Reasoning through a nanobody interface with the RB4869 RCK domain

The target is the RCK C-terminal domain of the uncharacterized transporter RB4869 from Rhodopirellula baltica.

Target sequence: LQDTAEPVVDADRERRYVVVTSPEIYGRTLKELRLRSKYGVTIVRVQRHDVEFVPSARTRIEFGDGLVAVGEPDALAKIANAVGH

Starting nanobody, numbered sequentially along the chain: QVQLQESGGGLVQPGGSLRLSCAASGFTFSDYLMSWVRQAPGEGREWVSYIKWDGSEKYYADSVKGRFTIARDNVKNTLYLLMDSLKSDDTAVYYCARIPARGWYSSPEGLKIVWGQGTQVTVSS

Predicted structure:
Amino acid sequence: LQDTAEPVVDADRERRYVVVTSPEIYGRTLKELRLRSKYGVTIVRVQRHDVEFVPSARTRIEFGDGLVAVGEPDALAKIANAVGH
Amino acid sequence: QVQLQESGGGLVQPGGSLRLSCAASGFTFSDYLMSWVRQAPGEGREWVSYIKWDGSEKYYADSVKGRFTIARDNVKNTLYLLMDSLKSDDTAVYYCARIPARGWYSSPEGLKIVWGQGTQVTVSS
């Protein structure tokens, strides 16, 4: 019998993109922002200028960073107002 | 088509002043947050300042606070940067940037910033 373990696909989680413009966000590290623990939102990529990288908890977010976030739609909507404009 | 055209750069002595302008066309200027970003030789781009769509809020990098003033004229579709007390460290190409409107996007195209071609500022004695 084929492995019946459920797919590791969270249909309720979406991938979204935002440019950071809020002074409550830039200048802080991902650890300080606590997006995962507060909202269940994970920043999976940061696009800065011409480079894209996987951030760590110590990554400091800068104005103009592009964030690639994964989370439930409601959680993403809540932090959209806090992250961007 | 969307265009941003900077002007007003030049050579100036330390302590001098310059006024940069950015003429915008091809979009509804008053809907967008606008920014100045600079790039010194051999370095990455550094944001300098931004201003909200209606001019109500203005923000500055620590390195320019108190010396630079951002402004916009939504009737003339023009963004400005008034630079006072210039230092050699301010030498750079200055770019006008249109920041993507609104919050989250469902595709990476929503991260696209529209850039002008830049204007050179050189502060040298």

Every structure here is predicted, and every verdict on binding is computed from those structures rather than measured.

Problem: The nanobody's Lys58, in CDR2, has no steady contact with the target. What does Lys58→Ile do?

Solution: Computed binding is essentially unchanged, so the starting design remains the incumbent, our best so far. Isoleucine finds no lasting partner either, which probably explains the tie.

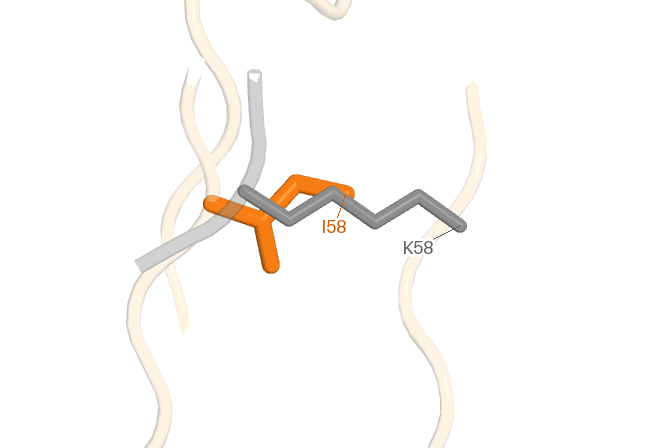
Lys58→Ile, with the old side chain gray and the new one orange; target residues, otherwise blue, are too distant to appear. Throughout, dashed lines are the polar contacts of just the one model drawn; the description keeps to bonds found in a majority of the models.

Problem: Ser35 in CDR1 touches target Phe63, while Leu111 in CDR3 lies against target Tyr17, Val18, Val19, Gln47 and Gly66. What follows from Ser35→Arg with Leu111→Gly?

Solution: The mutant underperforms in silico and cannot be placed reliably on the target. Glycine removes a hydrophobic side chain from the target's strands, and arginine may crowd Phe63; either could be responsible.

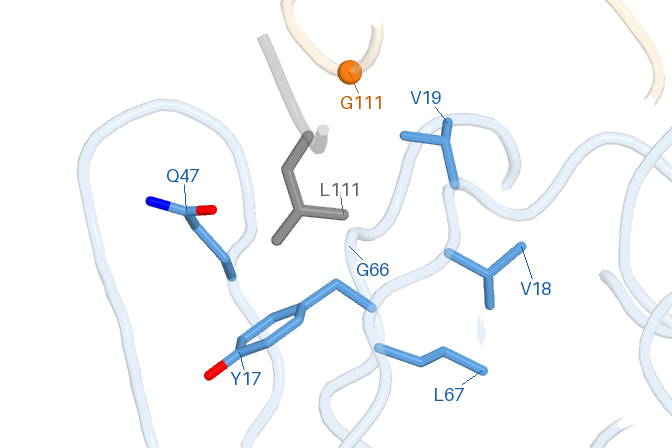
Leu111→Gly overlaid on the earlier pose, near target Tyr17, Val18, Val19 and Gln47.

Problem: In CDR3, Arg102 grazes target His85. Trp104 sits between the target's strands (Arg16, Tyr17, Val18, Ala69) and helix (Leu76, Ile79, Ala80), hydrogen-bonding to the Leu76 backbone. How do Arg102→Ile and Trp104→Val fare together?

Solution: Predicted affinity is lower, and no dependable binding mode emerges. Valine can neither span that pocket nor supply the indole's hydrogen bond, a plausible cause, though the other replacement may contribute.

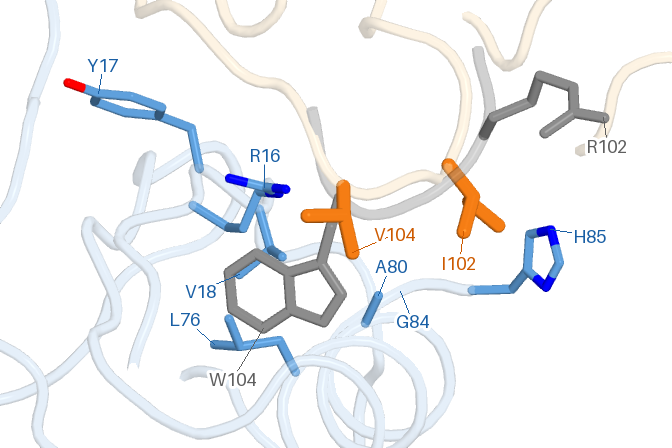
Trp104→Val and Arg102→Ile, with target Val18, Leu76, Ala80 and His85.

Problem: Trp53 in CDR2 rests on target His85, and Tyr105 in CDR3 meets target Tyr17 through packing and a backbone-to-backbone hydrogen bond. What about Trp53→Gln with Tyr105→Ile?

Solution: Predicted affinity holds about level, and the incumbent stays. Gln53 lets go of the target, but Ile105 keeps both interactions with Tyr17, presumably because neither requires an aromatic ring on the nanobody.

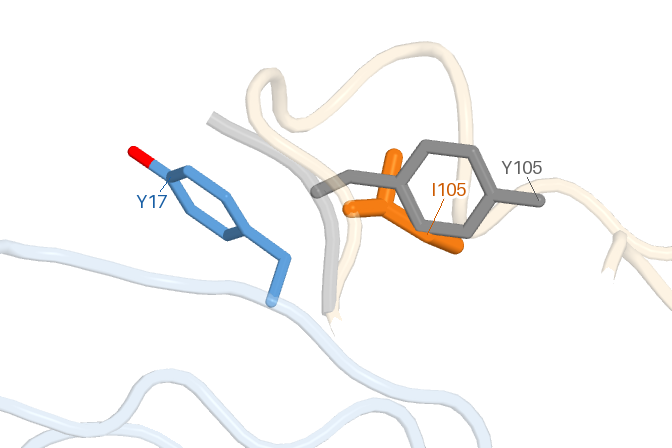
Tyr105→Ile beside target Tyr17.

Problem: Ser106 in CDR3 only brushes target Arg15, Arg16 and Tyr17. Suppose Ser106→Trp accompanies Trp104→Met in the pocket. Which way does the prediction go?

Solution: Computed binding goes down, leaving the new contacts uncertain. Flexible methionine may fill the pocket less well than a flat indole, and the new tryptophan may bring its own crowding.

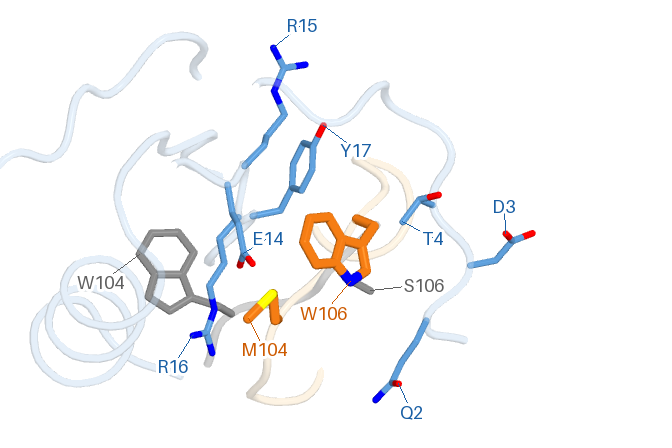
Trp104→Met and Ser106→Trp, with target Arg15, Arg16 and Tyr17.

Problem: Pro108 in CDR3 leans on target Tyr17. What if Trp104→Met is paired with Pro108→Asp?

Solution: This pair is computed to be unfavorable, with no convincing docked arrangement. Suspicion falls again on the missing indole, but putting a charge where proline met an aromatic ring could also cost something.

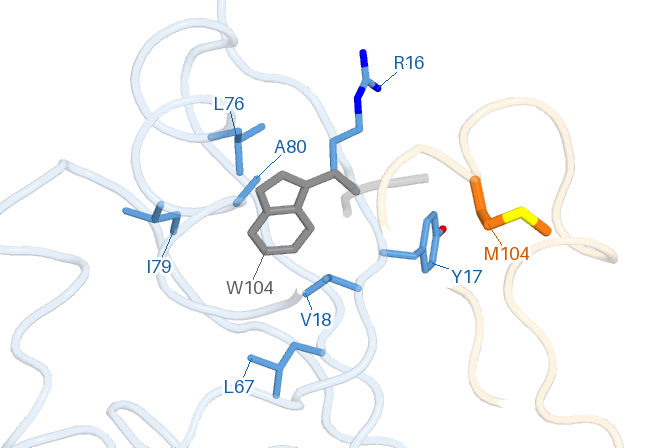
Trp104→Met overlaid on the earlier pose, among target Val18, Leu76, Ile79 and Ala80.

Problem: Tyr50 in CDR2 touches target Tyr26 and Phe63 and hydrogen-bonds to the backbone of target Thr21. What comes of Tyr50→Asn with Trp104→Tyr?

Solution: The mutant underperforms in silico, and its position on the target is unresolved. Tyrosine may lack the indole's fit, while asparagine gives up aromatic surface. We cannot separate the two effects.

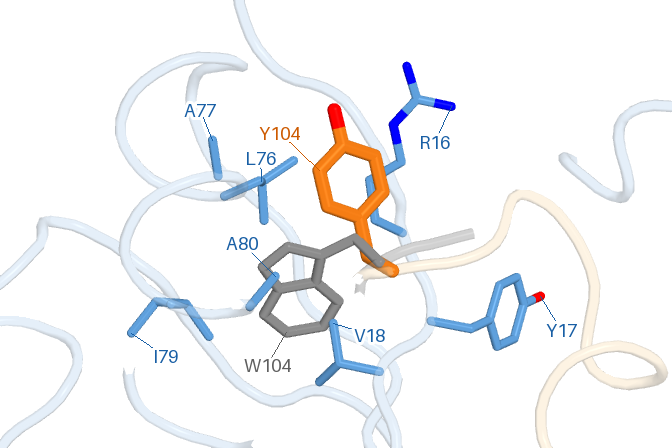
Trp104→Tyr, with target Val18, Leu76, Ile79 and Ala80.

Problem: Leu33 in CDR1 contacts target Thr21 and His85, whereas Glu109 in CDR3 has no regular partner. What would you expect from Leu33→Ala with Glu109→Arg?

Solution: Predicted affinity is lower, without a trustworthy complex to inspect. Alanine may leave a packing gap, or the charge reversal may disturb CDR3.

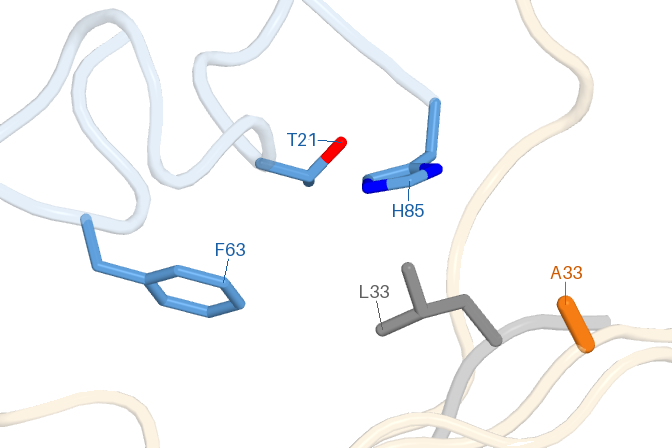
Leu33→Ala, with target Thr21, Phe63 and His85.

Problem: Pro100 in CDR3 rests on target Val19, and its backbone hydrogen-bonds to target His85. What happens with Pro100→Ser plus Ser106→Arg, at the position that skims target Arg16?

Solution: Computed binding goes up, and both replacements enter the incumbent. Ser100 keeps the Val19 contact but loses the hydrogen bond, while Arg106 packs against Arg16 despite their like charges. Its long side chain may add useful surface, or serine may relax the loop, but the contacts do not clearly explain the gain.

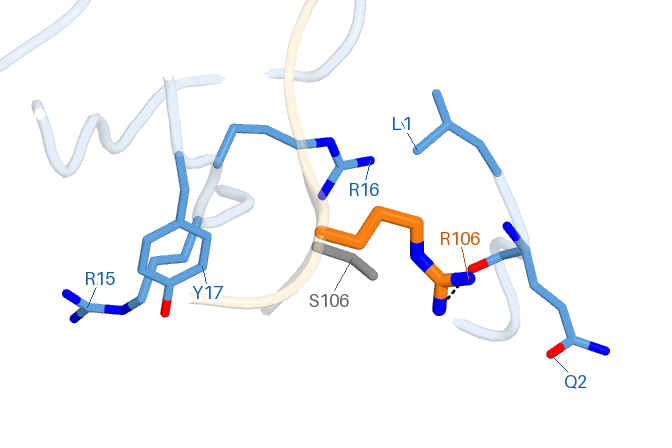
Ser106→Arg, with target Arg15, Arg16 and Tyr17.

Problem: Ser100 now sits on target Val19, and Trp104's pocket includes target Val83. How does Ser100→Tyr with Trp104→Gln compare?

Solution: Predicted affinity is far lower, and the nanobody finds no reliable placement. Polar glutamine seems poorly suited to a largely hydrophobic pocket, and tyrosine may be too bulky beside Val19.

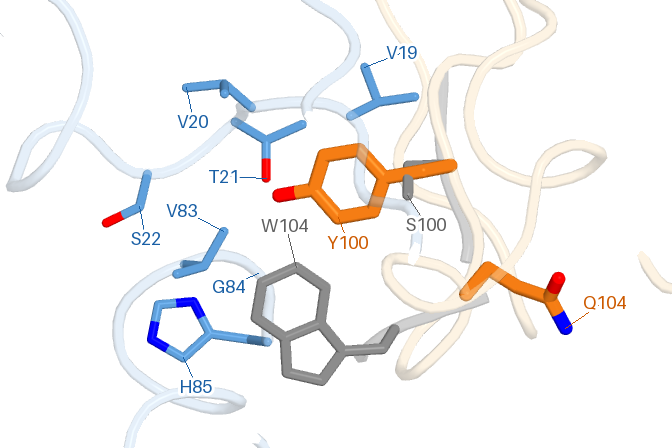
Trp104→Gln and Ser100→Tyr overlaid on the earlier pose, near target Val19, Thr21, Val83 and His85.

Problem: Take Ser100→Leu alone, facing the same target Val19. What is your guess?

Solution: Computed binding goes down sharply, with no credible bound structure. Here one replacement is responsible. Leucine would seem a natural partner for valine, but the site probably has room only for compact residues such as serine or proline.

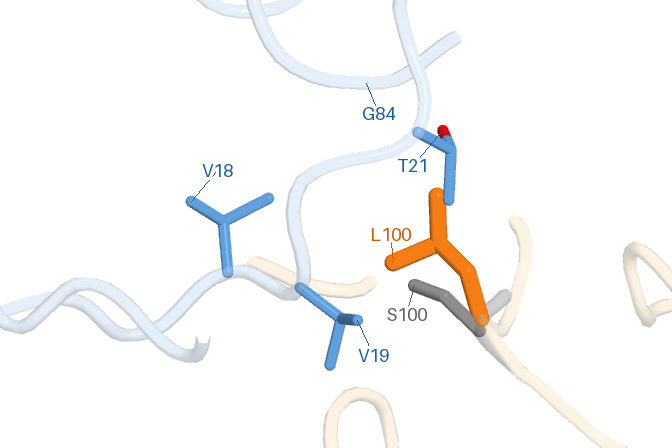
Ser100→Leu overlaid on the earlier pose, near target Val18, Val19, Thr21 and Gly84.

Problem: Ile113 in CDR3 just reaches target Gly64. What does Ile113→Lys do?

Solution: It outperforms the incumbent in silico and is carried forward. Lys113 lies against Gly64 and hydrogen-bonds to its backbone, while the nanobody's Gly103 backbone gains a bond to target His85. Lysine's reach and terminal donor likely suit an exposed backbone carbonyl.

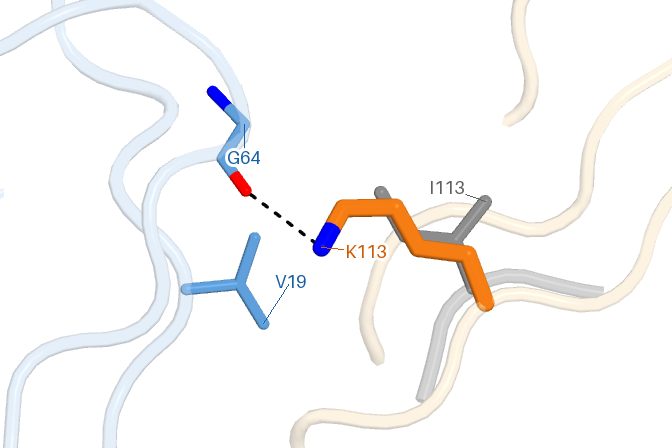
Ile113→Lys, with target Val19 and Gly64.

Problem: Lys58 still lacks a steady partner, and Tyr105 still pairs with target Tyr17. What results from Lys58→Ile with Tyr105→Gln?

Solution: Predicted affinity is higher, and this mutant becomes the incumbent. Gln105 preserves the Tyr17 interactions, and Ile58 grazes target Phe63. Elsewhere, framework Arg45 forms a salt bridge with target Asp50 and nanobody Leu33 gains target Val19 and Phe63, though other contacts lapse, including Tyr50's hydrogen bond to target Tyr26. The interface may have resettled. Lys58→Ile was neutral alone, but in a different background, so neither replacement earns sole credit.

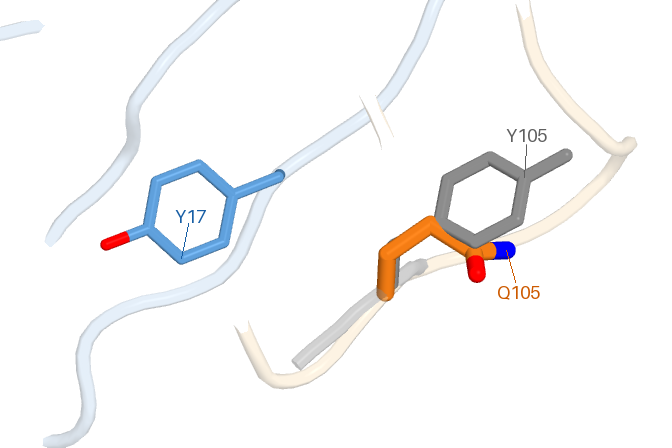
Tyr105→Gln beside target Tyr17.

Problem: In CDR2, Tyr50 now touches target Phe63 and Gly64, and Tyr59 also meets Phe63. How do Tyr50→Arg and Tyr59→Gly fare?

Solution: The mutant underperforms badly in silico. Arg50 retains Phe63, but Gly59 has no steady contact, and nanobody Leu33, Lys52 and Trp53 lose packing around target Val19 and Thr21. Removing both rings from Phe63 probably loosens the neighboring patch too.

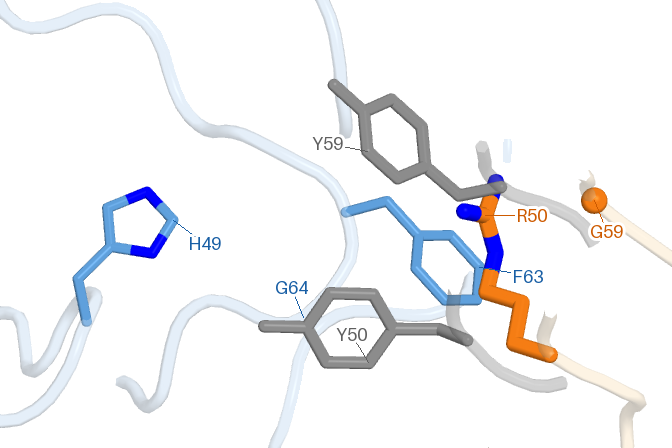
Tyr50→Arg and Tyr59→Gly, with target His49, Phe63 and Gly64.

Problem: Ala101 in CDR3 lightly touches target Val19. What if Ala101→Pro joins Tyr50→Asn, at the site over target Phe63 and Gly64?

Solution: The pair is computed to be strongly unfavorable. Asn50 keeps Phe63 but not Gly64, Pro101 merely brushes target His85, and the salt bridge to target Asp50 disappears. Lost aromatic packing would fit the other Tyr50 mutants, although proline may also distort CDR3.

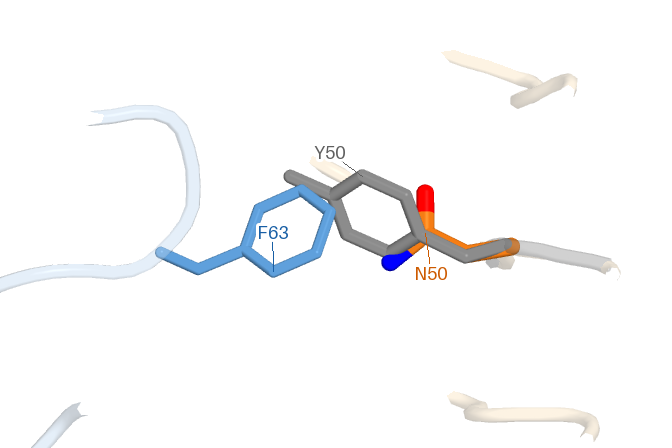
Tyr50→Asn beside target Phe63, with the old nanobody overlaid on the new pose.

Problem: Gln105 packs against target Tyr17 and shares a backbone hydrogen bond with it. What does Gln105→Leu change?

Solution: Computed binding stays about the same, and the incumbent keeps glutamine. Leucine preserves both interactions, as tyrosine and isoleucine do, suggesting that the backbone matters most here.

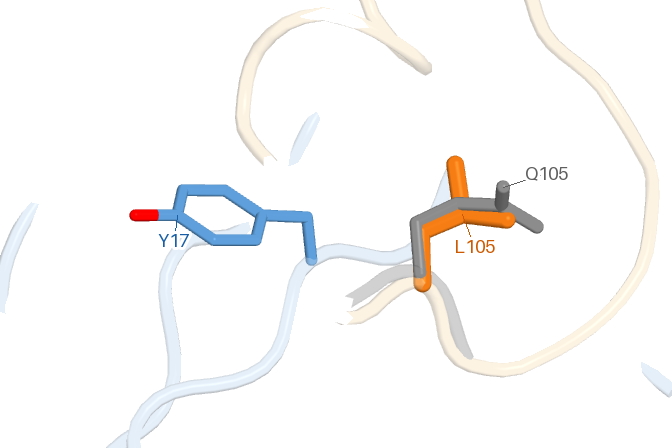
Gln105→Leu beside target Tyr17.

The best design overall carries Lys58→Ile, Pro100→Ser, Tyr105→Gln, Ser106→Arg and Ile113→Lys. Its predicted affinity is far higher than the starting nanobody's, although the modelled interface is only moderately confident.

Final sequence: QVQLQESGGGLVQPGGSLRLSCAASGFTFSDYLMSWVRQAPGEGREWVSYIKWDGSEIYYADSVKGRFTIARDNVKNTLYLLMDSLKSDDTAVYYCARISARGWQRSPEGLKKVWGQGTQVTVSS

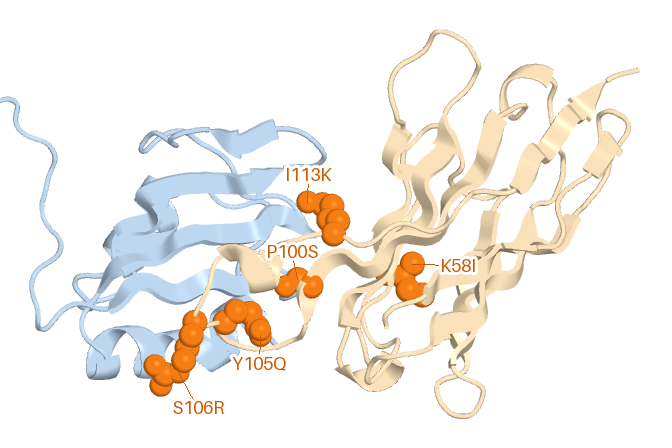
The final complex, with the target pale blue, the nanobody pale orange and side chains differing from the start as orange spheres.

What, then, does this target want? The predictions favor tryptophan at nanobody position 104, filling the pocket between strands and helix and bonding to the backbone of target Leu76. They favor aromatic rings at 50 and 59 against target Phe63, and leucines at 33 and 111 over the stretch from target Tyr17 to Thr21. Every mutant that replaces one of these underperforms in silico, though always with a second replacement present.

Around that core, the predictions favor a compact residue at nanobody position 100 and a long hydrogen-bond donor at 113, where lysine reaches the backbone of target His49 in the final model. Position 105 accepts varied side chains that keep the backbone pairing with target Tyr17, and arginine is accommodated at 106 despite the nearby positive charge. The predictions argue against bulk at 100, a smaller residue at 104, and stripping aromatic cover from target Phe63.